# Reading a minibinder interface on a CHC2 zinc finger protein

A phenylalanine sits on a helix of our target, a bacterial zinc finger CHC2-type domain-containing protein, in a site that mixes oily and charged side chains. What should a 78-residue minibinder offer it? Every structure and outcome here is computed, and none is measured.

Target sequence: MGYFTDDFLRRLRNDININEVVGALGLETRRGTGLFRFHCPLCHGFHTATNPKTNLARCFDCKVNFNPIDLVMETTGCNFINSVEFLKKQQMNAPRTEG

Starting binder: MTVDEIFEEYKEFKRLKYTVSKKDRRELINRVEENIAIIKAVEPISDEASQALARYIRIELEDILEELKAKQAEDELQ

Predicted complex (target, then binder):
Amino acid sequence: MGYFTDDFLRRLRNDININEVVGALGLETRRGTGLFRFHCPLCHGFHTATNPKTNLARCFDCKVNFNPIDLVMETTGCNFINSVEFLKKQQMNAPRTEG
Amino acid sequence: MTVDEIFEEYKEFKRLKYTVSKKDRRELINRVEENIAIIKAVEPISDEASQALARYIRIELEDILEELKAKQAEDELQ
């Protein structure tokens, strides 16, 4: 079993673009004026949107923010280790986004 | 408290940090500090999967605490 450092977990949270995670999870999105909107993993409404400045998704009904790790876990119901492995695959397949 | 129970508290703290009143912020800070202390005590005695989750929770709680304390300091300067 791998051991995850603080730095590794912070990089998973911050380096992987939340919009790419939405896409990788196959979440249905509807683009209105400005932002992607998609299904909230908690309440199931289409009132969740991403914010590129914070790298978070927010449900405006539940008032909960999801980082990439949260979004994977809540959407798929997988455990924490599996969510990390999912995100590691996205990081390996995508260019680095941290400038 | 188990790591899973602290994870559920963390999700509640994430929600509350955006809605907490100025009056209630000090109580929320105390609750977050208590959960950080608990997760730090539980992490080293947990199995490997739970240790990984505990480390994630601690990082997230420490970030929440920093945000709450910054807002509290802002209010005191006014």

That phenylalanine is Phe80, and Ala52, Leu53 and Tyr56 of the binder's third helix rest against it. The same helix forms salt bridges with target Asp6, Arg10 and Arg13, while the first helix reaches target Asp70 and Glu74. Each round compares binder substitutions with the baseline, the best design so far.

## Round 1: Tyr10→Leu + Tyr56→Leu

Should we prioritize Tyr10→Leu + Tyr56→Leu when choosing binders to make?

Prediction: No, expected binding falls.

Binder Tyr10, on the first helix, hydrogen-bonds to target Asp70, and Tyr56 to target Asn67 and Asp70. Leucine can make none of these bonds, a plausible cost, though the variant has no reliable structure to inspect.

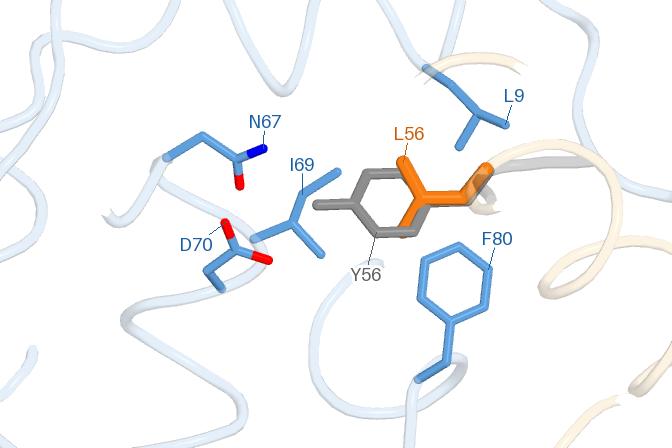
Tyr56→Leu near target Asn67, Asp70 and Phe80, with the old side chain gray, the new one orange and target residues blue. In every panel, a dashed line is a polar contact in that particular model; a bond that most other predictions lack is treated as absent in the text.

## Round 2: Tyr56→Gln

True or false: Tyr56→Gln strengthens binding.

Prediction: False; modelled binding gets far weaker.

Besides hydrogen bonding, the tyrosine lies against target Ile69 and Phe80. Glutamine's placement is uncertain, but the loss suggests that a polar group cannot stand in for the whole aromatic side chain.

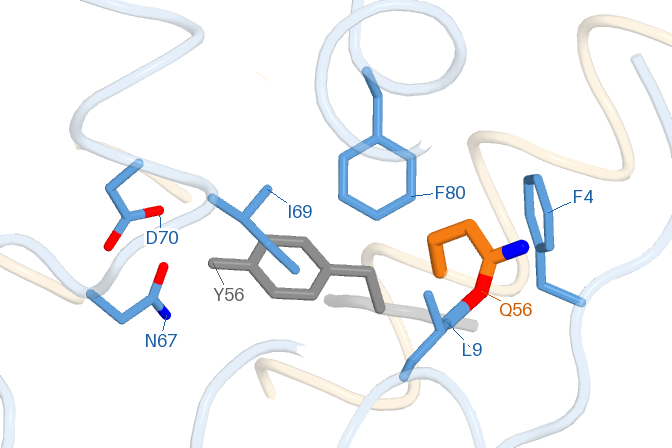
Tyr56→Gln beside target Asn67, Ile69, Asp70 and Phe80.

## Round 3: Leu53→Trp

Where does Leu53→Trp stand relative to the baseline?

Prediction: About level, so leucine stays.

Tryptophan keeps leucine's contact with target Phe80 and also reaches Met73. Touching more of the target brings no evident benefit here.

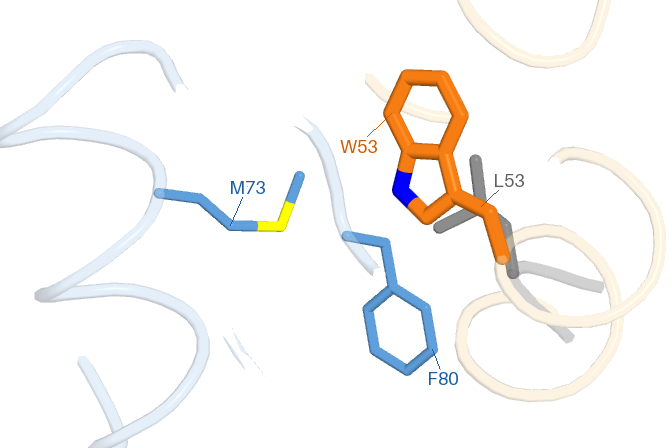
Leu53→Trp with target Met73 and Phe80.

## Round 4: Thr19→Ser

Does Thr19→Ser deserve priority?

Prediction: Not particularly; computed binding is essentially unchanged.

This first-helix threonine only grazes target Lys63, and serine finds no lasting partner. The missing methyl group apparently matters little, and the baseline stands.

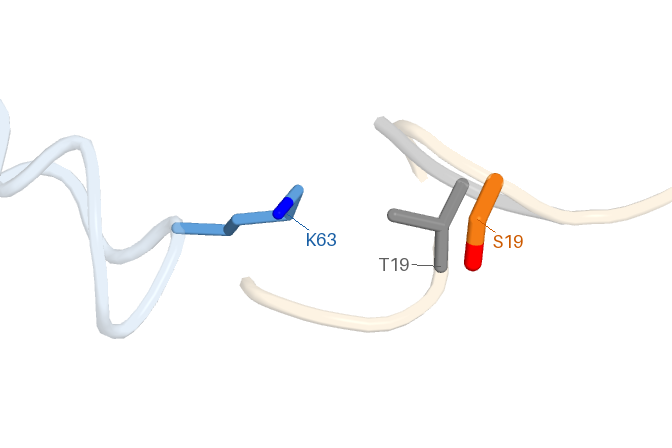
Thr19→Ser near target Lys63.

## Round 5: Arg55→Leu + Tyr56→Leu

True or false: Arg55→Leu + Tyr56→Leu tightens binding.

Prediction: False; expected binding drops sharply.

Binder Arg55 hydrogen-bonds to the backbone of target Phe4, pairs with Asp6 and leans on Thr5 and Leu9. Two leucines remove the polar chemistry of both binder positions, and no dependable complex emerges. We cannot separate the arginine's share of the loss.

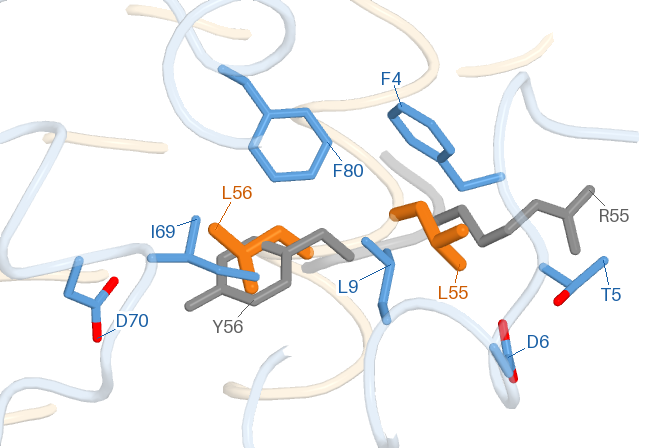
Arg55→Leu + Tyr56→Leu among target Phe4, Asp6, Asp70 and Phe80.

## Round 6: Lys14→Arg + Glu60→Gln

Where would you place Lys14→Arg + Glu60→Gln?

Prediction: Ahead of the baseline; both carry forward.

On the first helix, lysine bonds to target Asp70 and the backbone of Asn65. Arginine gives up the backbone bond, but bridges both Asp70 and Glu74 and lies along Val64 and Phe66. Its broad charged tip may suit the paired acids.

On the third helix, glutamine trades glutamate's salt bridge with target Arg13 for a hydrogen bond and loses the bond to Asn67. Either substitution, or both, could supply the gain.

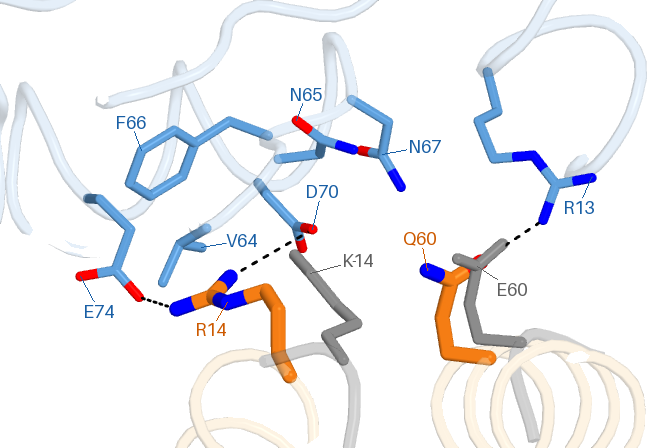
Lys14→Arg + Glu60→Gln with target Arg13, Phe66, Asp70 and Glu74.

## Round 7: Arg14→Lys + Asp63→Thr

Should we prioritize Arg14→Lys + Asp63→Thr?

Prediction: No, modelled binding falls steeply.

Arginine reverts to lysine, while the third helix loses the aspartate that bridges target Arg10 and Arg13. Both charge networks may suffer, but the new contacts are too uncertain to tell.

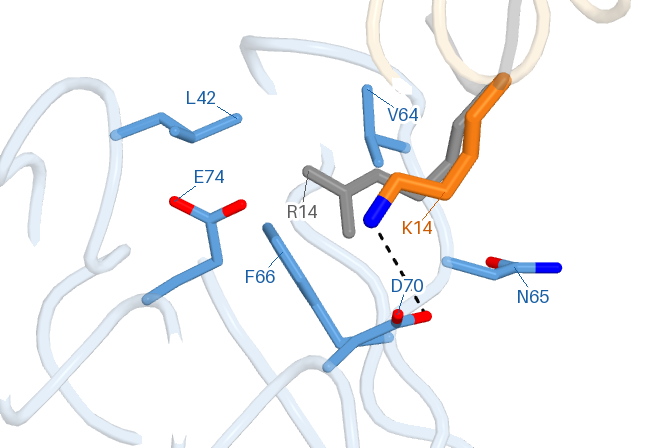
Arg14→Lys near target Val64, Phe66, Asp70 and Glu74.

## Round 8: Leu53→Gln

True or false: Leu53→Gln improves binding.

Prediction: False; computed binding weakens.

Both side chains touch target Phe80. A polar amide is probably a poorer neighbour for that ring than leucine's hydrocarbon, so keeping a contact need not preserve its value.

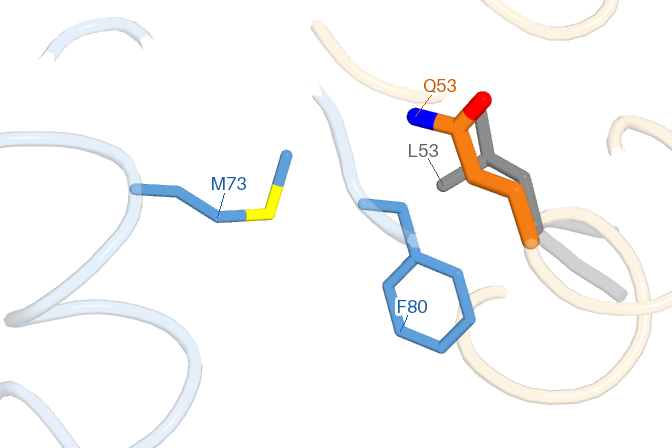
Leu53→Gln beside target Met73 and Phe80.

## Round 9: Asp63→His

How does Asp63→His compare with the baseline?

Prediction: Far behind.

Now the aspartate changes alone, and the binder cannot be placed reliably. Histidine is bulkier and mostly neutral, so the likely cost is the salt bridges to target Arg10 and Arg13.

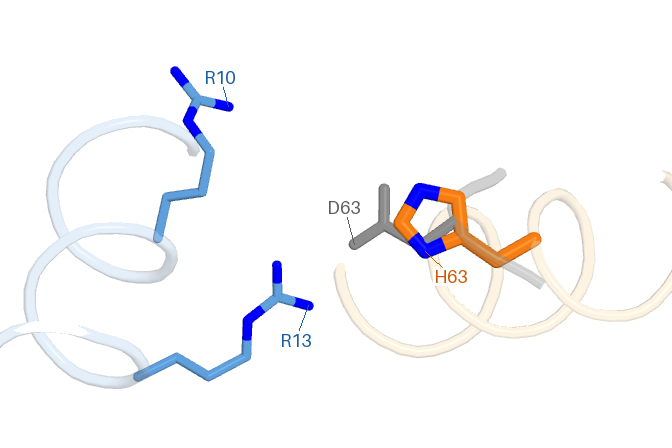
Asp63→His with target Arg10 and Arg13.

## Round 10: Tyr18→Glu + Tyr56→Gln

Is Tyr18→Glu + Tyr56→Gln one to make first?

Prediction: No, expected binding is much weaker.

Binder Tyr18, on the first helix, contacts target Asn65 in the starting design, and this variant yields no trustworthy arrangement to compare. Tyr56→Gln alone is very costly in round 2, so glutamate's own effect remains unknown.

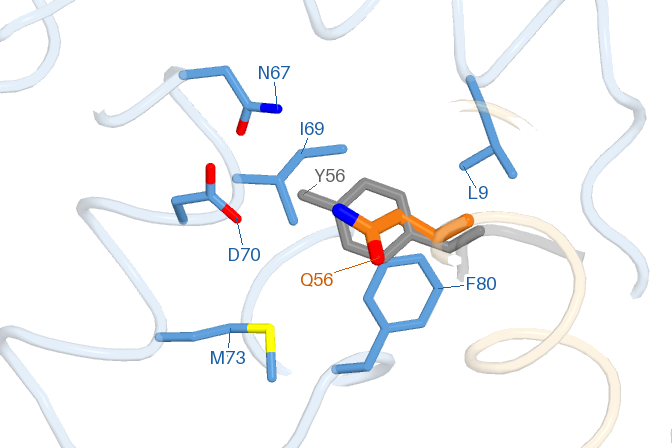
Tyr56→Gln among target Asn67, Asp70, Met73 and Phe80.

## Round 11: Ala49→Glu

True or false: Ala49→Glu strengthens binding.

Prediction: True, modelled binding improves, and glutamate joins the baseline.

This third-helix alanine has no consistent partner, whereas glutamate reaches target Ile81. No salt bridge to the target appears, so length may matter more than charge.

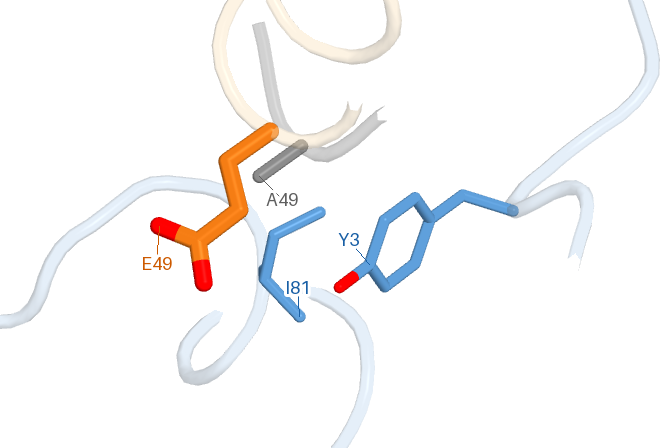
Ala49→Glu near target Tyr3 and Ile81.

## Round 12: Ala52→Gly

Where does Ala52→Gly land?

Prediction: Behind the baseline.

Alanine's methyl group rests on target Phe80, while glycine only brushes Phe4 and Phe80. Packing also disappears between binder Glu48 and target Tyr3, and between binder Arg55 and target Asp6. Glycine may both leave a gap and loosen the helix.

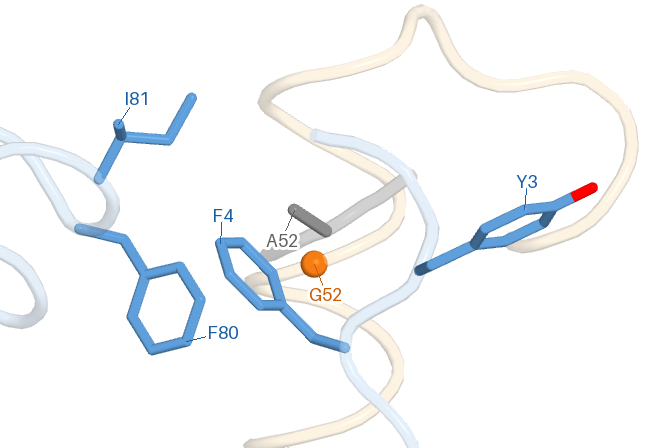
Ala52→Gly among target Tyr3, Phe4, Phe80 and Ile81.

## Round 13: Glu48→Ile

Should we prioritize Glu48→Ile?

Prediction: Yes, computed binding rises, and isoleucine is kept.

Both residues meet target Tyr3 from the third helix, but a nonpolar side chain plausibly suits the ring better. Binder Ala52 also gains contact with target Ile81.

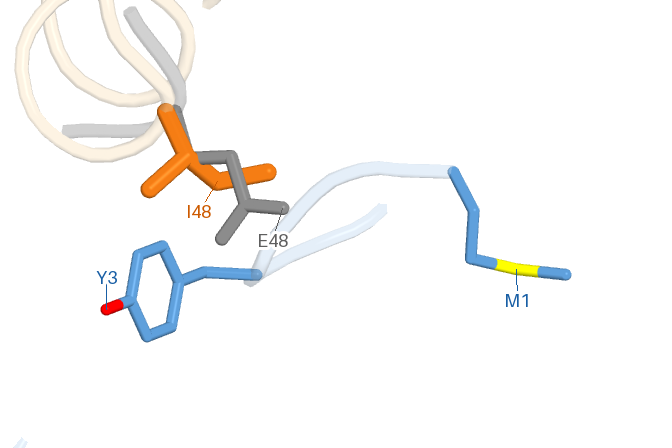
Glu48→Ile beside target Met1 and Tyr3.

## Round 14: Leu53→Gln

True or false: Leu53→Gln strengthens binding on the present baseline.

Prediction: False; expected binding gets far weaker.

Glutamine again touches target Phe80, while binder Ala52 exchanges target Ile81 for Phe4. That shift might explain why the penalty exceeds the one in round 8.

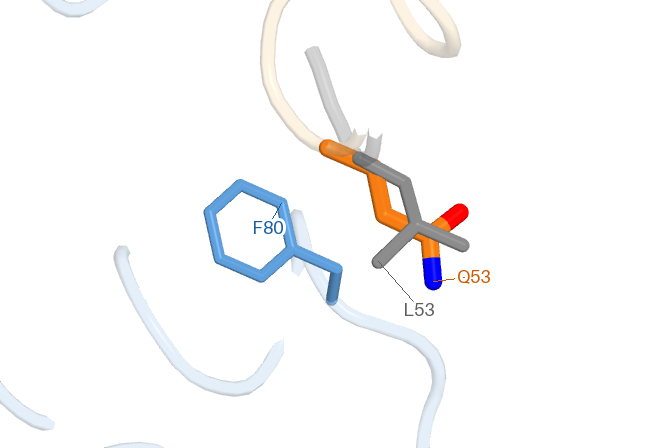
Leu53→Gln with target Phe80.

## Round 15: Ala52→Thr

Where does Ala52→Thr stand?

Prediction: Far behind the baseline.

Threonine keeps alanine's contacts with target Tyr3, Phe80 and Ile81 and adds Phe4, so lost contacts are not the explanation. Its branched, polar side chain may crowd this spot or sit poorly in the helix.

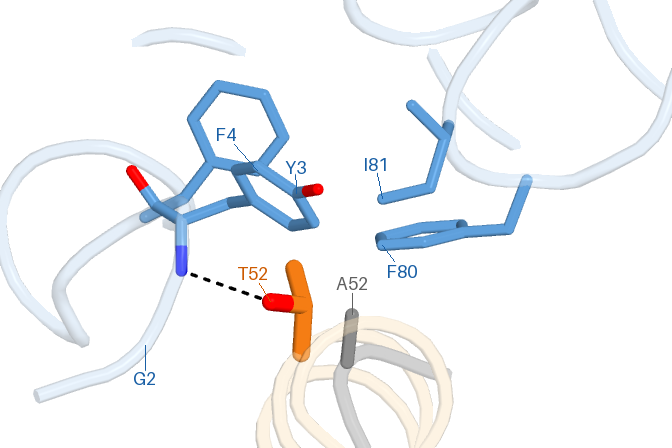
Ala52→Thr among target Tyr3, Phe4, Phe80 and Ile81.

## Round 16: Tyr10→Ile + Tyr56→Trp

Would you prioritize Tyr10→Ile + Tyr56→Trp?

Prediction: No, modelled binding falls a long way.

Both hydroxyls that bond to target Asp70 disappear, and the larger tryptophan may fit badly against target Ile69, Met73 and Phe80. With two changes and no convincing complex, neither explanation can be singled out.

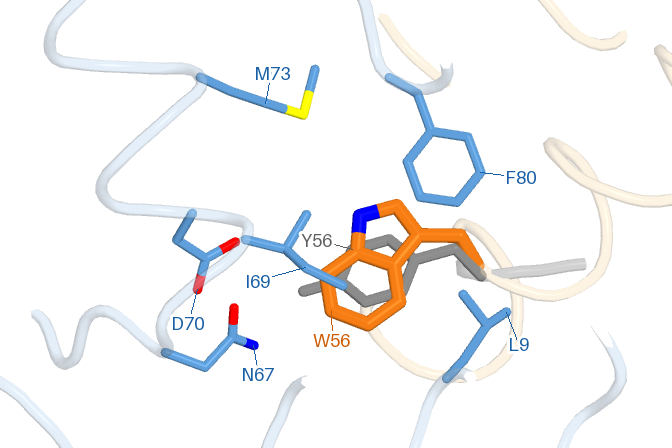
Tyr56→Trp near target Ile69, Asp70, Met73 and Phe80.

## Round 17: Phe7→His

True or false: Phe7→His strengthens binding.

Prediction: True, computed binding improves, and histidine carries forward.

Either ring rests on target Met73 from the first helix. Binder Arg14 loses some packing against target Asp70 but keeps the salt bridge. These contacts do not explain the gain.

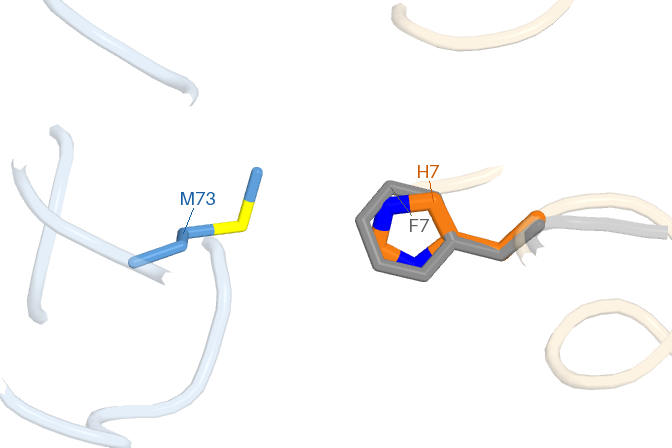
Phe7→His beside target Met73.

## What does this target want?

The best design combines Phe7→His + Lys14→Arg + Glu48→Ile + Ala49→Glu + Glu60→Gln. It has a confidently modelled interface and is predicted to bind far better than the starting binder.

Final binder: MTVDEIHEEYKEFRRLKYTVSKKDRRELINRVEENIAIIKAVEPISDIESQALARYIRIQLEDILEELKAKQAEDELQ

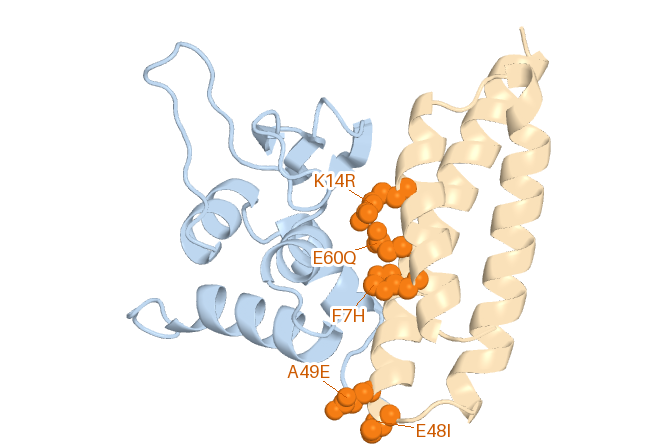
The final complex, with the target pale blue, the binder pale orange and side chains that differ from the start as orange spheres.

The predictions favor tyrosine at binder position 56, where one side chain covers target Ile69 and Phe80 and bonds to Asn67 and Asp70. Every variant replacing it falls behind. They also favor aspartate at binder position 63, facing target Arg10 and Arg13, where histidine is very costly.

Around target Phe80, they favor a close nonpolar fit: alanine at binder position 52, avoiding glycine and threonine, and leucine or tryptophan at 53, avoiding glutamine. Nearby, binder Ile48 suits target Tyr3, and binder Glu49 reaches target Ile81.

On the binder's first helix, they favor histidine at 7 and arginine at 14, although the arginine's gain is seen only alongside Gln60. Binder Tyr10, Tyr18 and Arg55 keep their places at the interface but are never changed alone, so the case for preserving them rests mainly on their modelled contacts.